Researcher: The surface this antibody Fv covers on its target, a metal-sulfur cluster assembly factor from candidate-phyla bacteria, takes in several strands, a lysine-bearing loop and part of a helix.

The target is: MEKKTKYNFGEKHLYYKILNRVLDPELGIGVADMGLIYDVKVDKKGFAHVVMTLTSMGCPLAPDIAADIDSIMRTTKGVKDVDIEVVWDPPWTPDKMKPEIKEMLFGC

The starting Fv is: VH: EVKLQESGGGLVQPGGSLKLSCATSGFTFSDYPMYWVRQTPEKRLEWVAYIYDDSSIIYYPDTVKGRFTISRDNAKNTLYLQMSRLKSEDTAMYYCARRSESGYMDYWGQGTTVTVSS VL: DIVLTQSPSSLSASLGDTITITCHASQNVSNAFSWYQQKPGNIPKLLIYKASNLHTGVPSRFSGSGSGTGFTLTISSLQPEDIATYYCQQRLYAPHTFGGGTKLEIK

A model of the two together, with the target as the first chain:
């Protein structure tokens, strides 16, 4: 029996590097390094599902980030279409950032 | 010809359970993600469950999360919705629908009615 | 959840008219937006996807426009078969919510 974790995305994930080319427009940091991407799955038909969050609810730049994710995922081998889900649980915190990036920005 | 046919609806008391089925034919079922969508008596459409072709990804809105379970049997070309702890607001026509390659619901079944009433 | 507010909730028009139905999203949904038609006694049917693309087999008198929070479905040269309820849907934010519907009647 396989247990599905709610979210499973990290630096070793197949799509981490390519998604990290999409930048948070305020900070200029890759969305993967920011910890904004919670999960990415691609099924055998090429339907991609991206679960992401934002640094705050109501962020006006979410559509731009989502459009960039859609575009870059479609350049990926085996991806035909992209479904992007923005979720608020769990809420984003600075601790979700790649540690080196968090240290660079906040000194901790 | 793509065909989807729901079944298993009926009258049930609040707190009860019901299992819906969606029999499919005319396409390779195991290649398509699927939805359950309901239409309330007020004609409002609501998405209630989503499942990938291999069942690896399953999503529910908060209104049904923990109460509804979507599943599929690709060998039988059949989609299921197990509904538990039913409430009066779950009264609706329940449709299964196929996800197209562009992400929209391109084929819908004829629906099965669930009525939750004392 | 993203709230989609359709306007009007119902309308009555004459054959040959041009009508518009609007849908306002409570948050920016880019072009991740679609329109469905449900004729009386029938199941919903896709008309427009990605805000402005006509689905296969949809007559060119149907058009969609908009981006962000405001979207419009336009039907020109109304025909008797256009009697239906029209629904908008966004698919950027899960759950992929629908609008409340617009019931169109032909005088």
């Amino acid at each position: 029996m396989e247990k599905k974790t709610k979210y499973n995305f990290g630096e070793k994930h197949l799509y981490y590097k390519i998604l990290n080319r999409v930048l948070d427009p305020e900070l200029g940091i890759g969305v993967a390094d920011m910890g904004l991407i919670y999960d990415v799955k691609v099924d055998k038909k090429g339907f991609a599902h991206v679960v992401m969050t934002l640094t705050s609810m109501g962020c006006p730049l979410a559509p731009d980030i989502a459009a960039d994710i859609d575009s870059i995922m479609r350049t990926t081998k085996g991806v035909k279409d992209v479904d992007i889900e923005v979720v608020w649980d769990p809420p984003w915190t600075p601790d979700k950032m790649k540690p080196e990036i968090k240290e660079m920005l906040f000194g901790c | 010809e793509v065909k989807l046919q729901e079944s298993g609806g009926g009258l049930v008391q609040p707190g009860g359970s019901l299992k819906l089925s969606c029999a499919t034919s005319g396409f390779t079922f195991s290649d398509y993600p699927m939805y359950w969508v309901r239409q309330t008596p007020e004609k409002r459409l609501e998405w209630v469950a989503y499942i990938y072709d291999d069942s690896s990804i399953i999503y529910y809105p908060d209104t049904v999360k923990g109460r509804f379970t979507i599943s599929r049997d690709n060998a039988k070309n059949t989609l299921y919705l197990q509904m538990s702890r039913l409430k009066s607001e779950d009264t609706a026509m329940y449709y299964c629908a196929r996800r197209s390659e562009s992400g929209y619901m391109d084929y819908w079944g004829q629906g099965t009615t669930v009525t939750v009433s004392s | 959840d993203i709230v989609l507010t359709q306007s009007p909730s119902s309308l009555s028009a004459s054959l040959g008219d041009t009508i518009t139905i609007t849908c306002h999203a409570s948050q920016n949904v880019s072009n991740a937006f679609s329109w469905y038609q449900q004729k009386p006694g029938n199941i919903p049917k896709l008309l427009i996807y990605k805000a402005s693309n006509l689905h296969t087999g949809v007559p060119s008198r149907f058009s969609g426009s908009g981006s962000g929070t405001g979207f419009t479905l336009t039907i020109s040269s109304l025909q008797p078969e256009d009697i239906a309820t029209y629904y908008c849907q966004q698919r950027l934010y899960a759950p992929h919510t629908f609008g409340g519907g617009t019931k169109l009647e032909i005088k």

Modeller: Every structure and binding outcome here is a computational prediction, and none comes from an assay. Binder residues are marked HC or LC for heavy or light chain, unmarked residues are the target's, and numbering is sequential along each chain. The parent is the best design so far.

Researcher: What do HC D53E in CDR-H2 and LC R91Y in CDR-L3 do together?

Modeller: Predicted binding is reduced. HC D53 has no stable partner, while LC R91 forms a salt bridge with D83 that tyrosine cannot make. That loss may matter, but the variant's pose is uncertain and the changes cannot be separated.

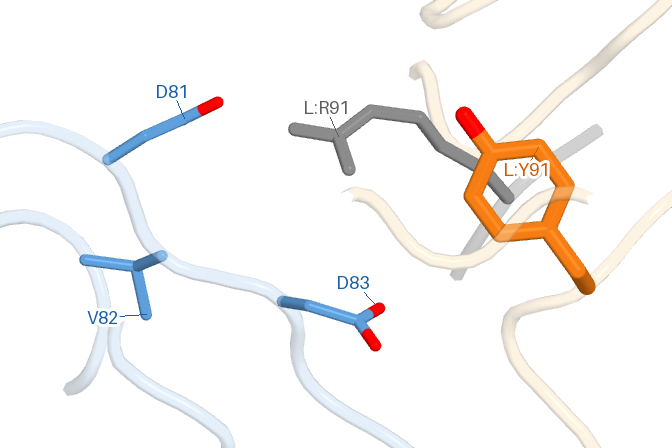
LC R91Y is shown near D81, V82 and D83, with the old side chain gray, the new one orange and target residues blue. Throughout, dashed lines are the polar contacts of just the one model drawn; a bond that most other predictions lack is treated as absent in the text.

Researcher: And HC Y52I in CDR-H2 with HC R99L in CDR-H3?

Modeller: That pair ranks worse. In the parent, HC Y52 rests against K41 and H49, and HC R99 pairs with D83. The variant gives up both ring and charge, and has no reliable pose to suggest which matters more.

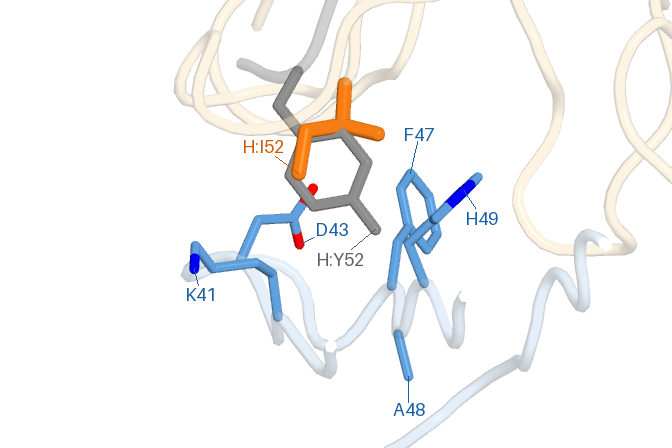
HC Y52I is overlaid on the parent's pose near K41, F47 and H49.

Researcher: How about LC L92I in CDR-L3?

Modeller: It underperforms in silico. Leucine lies against P63, and branching nearer the backbone may fit less well, though the new contacts are too uncertain to say.

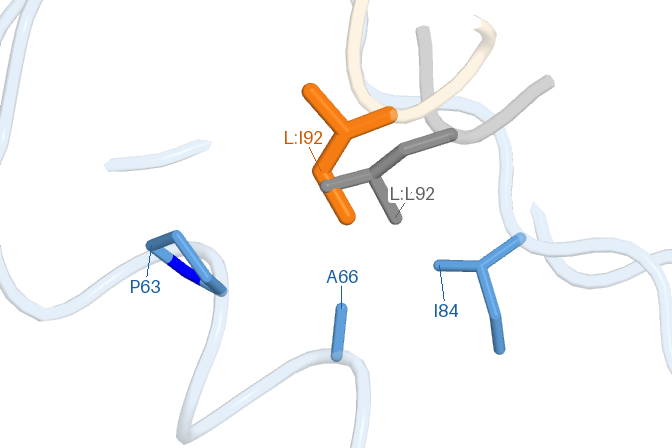
LC L92I appears beside P63, A66 and I84.

Researcher: What happens with HC E101I in CDR-H3?

Modeller: Predicted binding is weaker. Glutamate touches F47 and forms a salt bridge with K45. Isoleucine cannot be placed reliably, but the missing charge is a plausible cause.

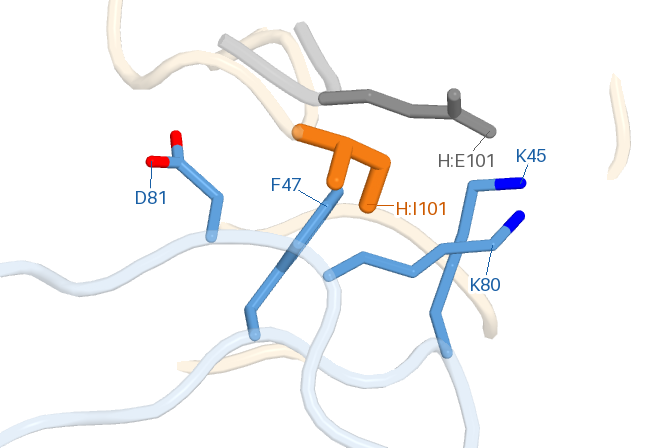
HC E101I is laid onto the parent's pose near K45 and F47.

Researcher: And HC I57Y in CDR-H2?

Modeller: It comes out behind in the prediction. Isoleucine has no consistent contact in this parent and the variant has no settled pose, so contacts offer no explanation.

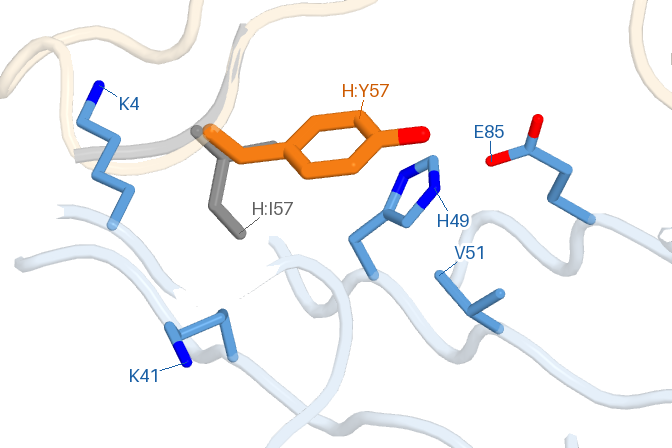
HC I57Y is superimposed on the parent's pose near K41, H49 and V51.

Researcher: What about HC D53R with HC E101R?

Modeller: This variant ranks far worse. Two acids become bases, and the K45 salt bridge is no longer possible. Repulsion from the target's lysines is a reasonable inference, though there is no dependable pose and neither change is isolated.

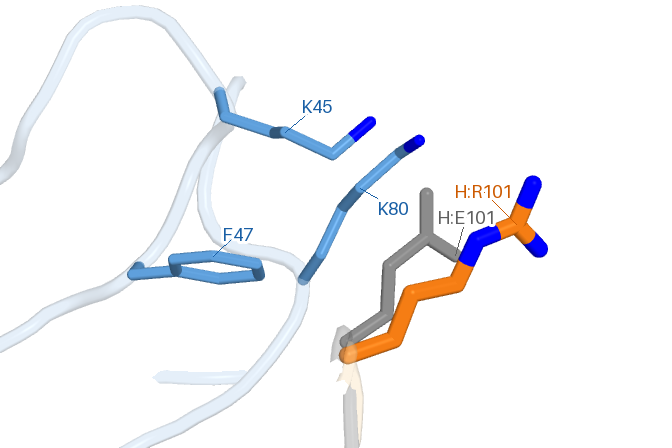
HC E101R is overlaid on the parent's pose beside K45, F47 and K80.

Researcher: How does HC S102L in CDR-H3 fare?

Modeller: Predicted binding is improved. Serine only grazes D81, whereas leucine settles against both D81 and F47, probably covering some of the aromatic ring with its nonpolar side chain. This variant replaces the starting design as parent.

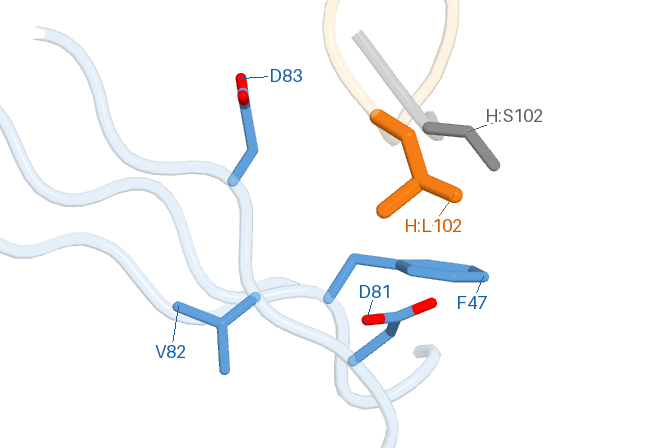
HC S102L is shown near F47 and D81, with the old binder laid onto the new pose.

Researcher: What does LC S30W in CDR-L1 do?

Modeller: Predicted binding is far stronger. Serine just brushes P63, while tryptophan spreads across P63, A66, A67 and D70 on the helix and reaches I84 on a strand. Its broad ring seems to suit this largely nonpolar patch. Elsewhere, HC D53 gains a salt bridge with K41 and HC Y59 meets D89, although HC E101 nears the like-charged D43. The change is carried forward.

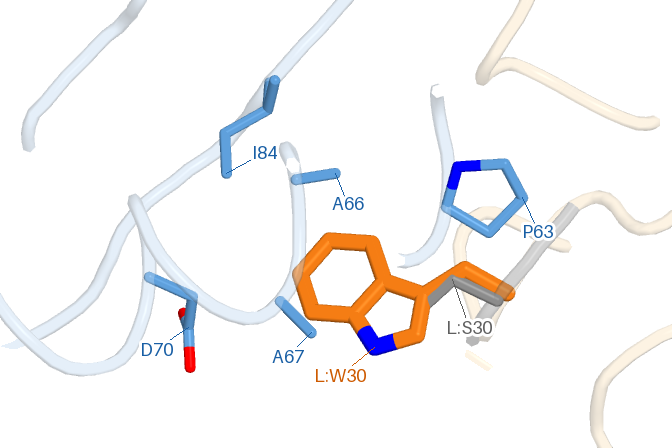
LC S30W is drawn with P63, A66, A67, D70 and I84.

Researcher: And LC W30L at the same position?

Modeller: It falls far behind in the prediction. Leucine keeps P63, A66 and A67 but misses D70 and I84, suggesting that reach matters as well as hydrophobicity. Other contacts shift too, including loss of the salt bridge from HC E101 to K45. Tryptophan stays.

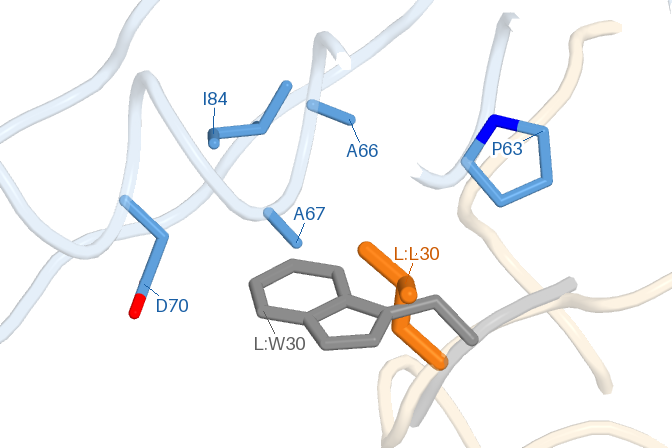
LC W30L is drawn with P63, A66, A67, D70 and I84.

Researcher: What comes of HC Y52R?

Modeller: It outperforms the parent in silico and is kept. Like tyrosine, arginine leans on K41 and hydrogen-bonds to H49, but it adds a salt bridge with D39. That apparently outweighs having a positive charge near K41 and losing the bridge from HC D54 to that lysine.

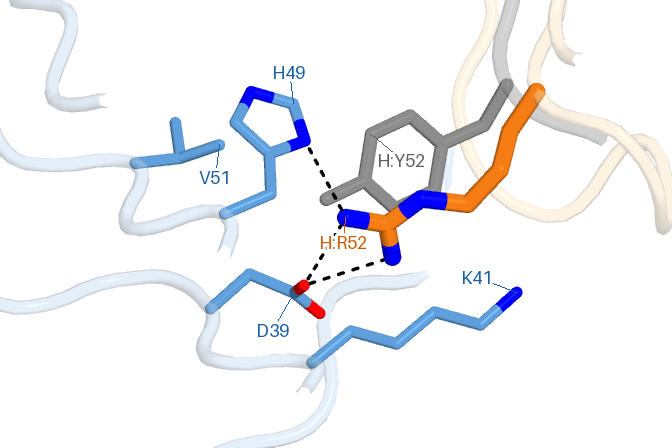
HC Y52R appears among D39, K41, H49 and V51.

Researcher: How about LC R91K with LC A94S, both in CDR-L3?

Modeller: The pair ranks better and joins the parent. Lysine preserves the D83 salt bridge, and serine retains alanine's contact with V87 and backbone hydrogen bonds to V86 and W88. Elsewhere, HC D54 regains K41, while LC K50 loses a hydrogen bond to the V82 backbone. The local contacts don't explain the gain, and neither change can be credited alone.

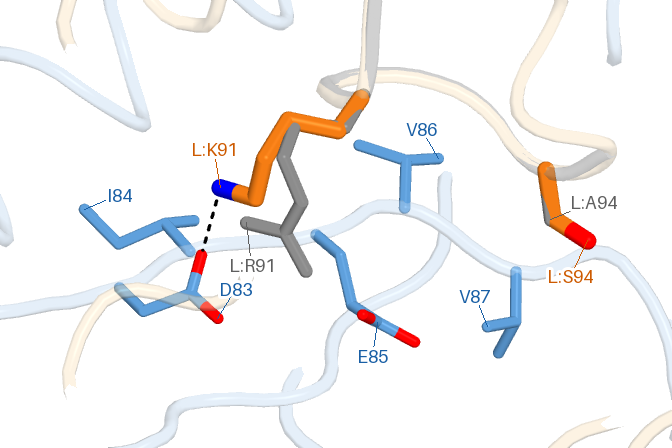
LC R91K and LC A94S are shown along D83, E85, V86 and V87.

Researcher: And HC S55T in CDR-H2?

Modeller: Predicted binding is essentially unchanged. Both residues touch K3, and threonine adds a hydrogen bond to it, perhaps worth little where water competes. The parent keeps serine.

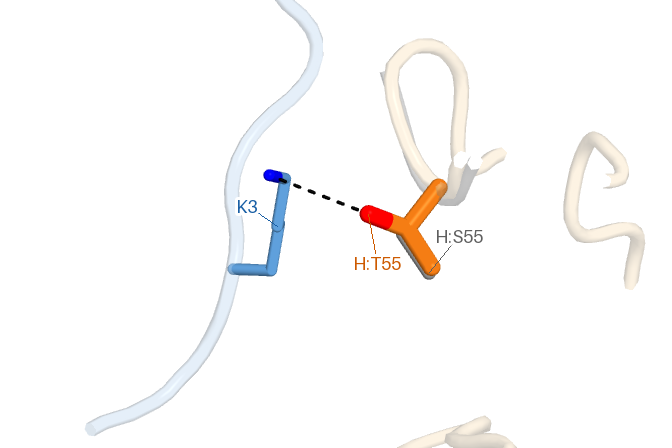
HC S55T is shown beside K3.

Researcher: What does HC E101I do in this parent?

Modeller: Predicted binding is greatly reduced. Isoleucine still touches F47 and now meets D43, but the K45 salt bridge disappears, and HC L102 comes off F47. Every variant that removes this glutamate ranks worse, which suggests its charge matters. It stays.

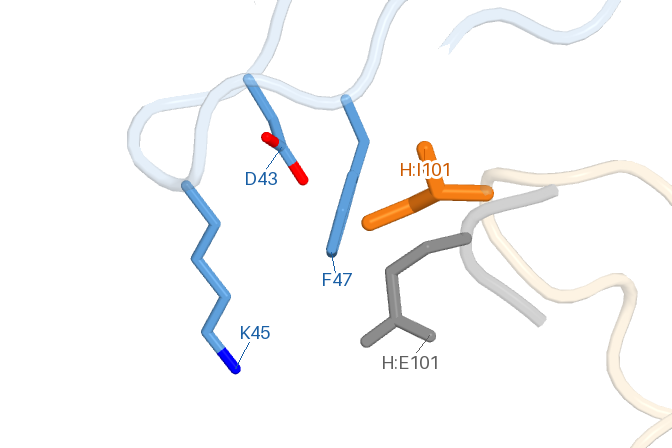
HC E101I appears with D43, K45 and F47.

Researcher: What about HC D53L with HC S56N in CDR-H2?

Modeller: The variant underperforms in silico, so neither is kept. Leucine forfeits the K41 salt bridge without finding another partner, and asparagine touches K4 in place of serine's backbone hydrogen bond with K6. HC D31 also loses K44. Any of these losses could contribute.

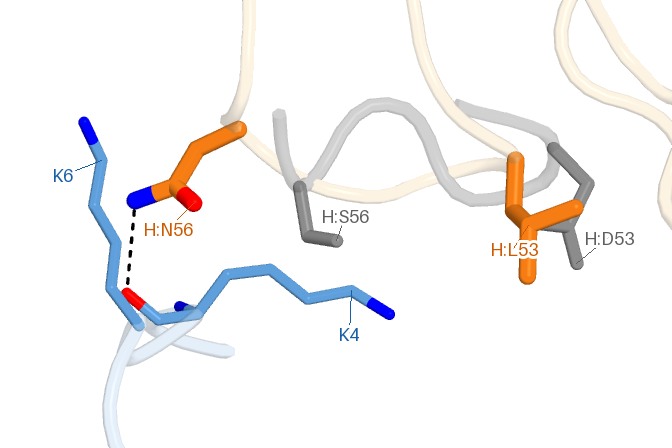
HC D53L and HC S56N are shown with K4 and K6, the old binder laid onto the new pose.

Researcher: How does LC S94Y compare?

Modeller: It ranks about level, and serine stays. Tyrosine keeps the backbone bonds to V86 and W88 and adds a hydrogen bond to E85, which LC K91 now also reaches. Lost salt bridges from HC D31 to K44 and HC D54 to K41 may offset that.

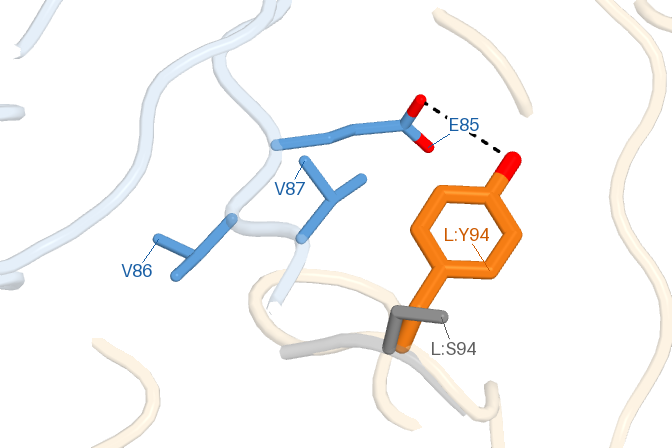
LC S94Y is drawn beside E85, V86 and V87.

Researcher: And HC I57K?

Modeller: Predicted binding is much weaker. In this parent, isoleucine nestles against T5, Y7 and D39. Lysine trades that packing for a hydrogen bond to the K6 backbone, and HC S56 loses its own bond there. Since tyrosine also ranks worse in the starting design, a compact nonpolar side chain seems preferred.

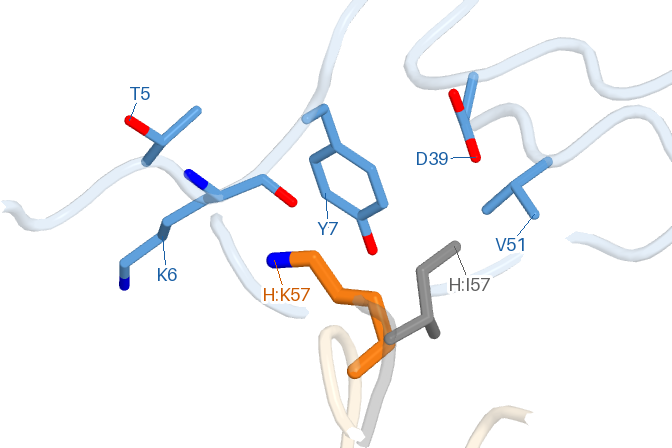
HC I57K appears among T5, K6, Y7 and D39.

Researcher: Which design is best overall?

Modeller: The one carrying HC Y52R, HC S102L, LC S30W, LC R91K and LC A94S. It ranks far better than the start, and its interface is predicted with confidence.

Its sequence is: VH: EVKLQESGGGLVQPGGSLKLSCATSGFTFSDYPMYWVRQTPEKRLEWVAYIRDDSSIIYYPDTVKGRFTISRDNAKNTLYLQMSRLKSEDTAMYYCARRSELGYMDYWGQGTTVTVSS VL: DIVLTQSPSSLSASLGDTITITCHASQNVWNAFSWYQQKPGNIPKLLIYKASNLHTGVPSRFSGSGSGTGFTLTISSLQPEDIATYYCQQKLYSPHTFGGGTKLEIK

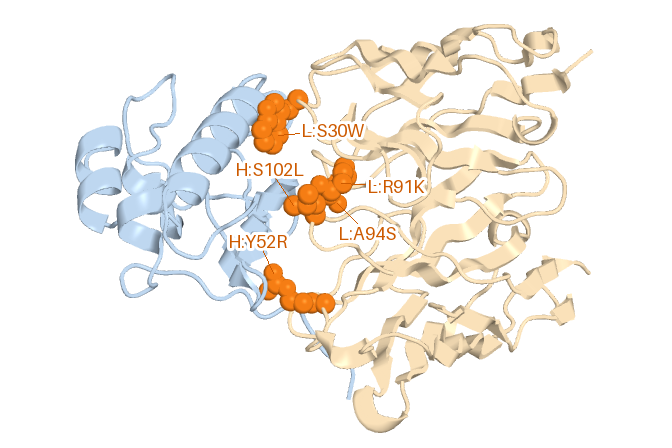
The whole final complex shows the target in pale blue, the binder in pale orange and side chains that differ from the start as orange spheres.

Researcher: So what does this target want from a binder?

Modeller: The predictions favor a broad aromatic at LC 30 spanning the helix and I84, leucine at HC 102 against F47, isoleucine at HC 57 against T5 and Y7, and leucine at LC 92 by P63. Around that packing they favor matched charges: arginine at HC 52 for D39, bases at HC 99 and LC 91 for D83, and acids at HC 101 for K45 and HC 53 for K41. The evidence for HC 53, HC 99 and LC 91 comes only from paired changes. Backbone hydrogen bonds join HC 56 to K6 and LC 94 to V86, with the latter surviving different side chains.

They argue against shrinking the tryptophan, removing or reversing the acids facing the lysines, and trading snug packing for a polar contact. An extra hydrogen bond alone need not improve predicted binding.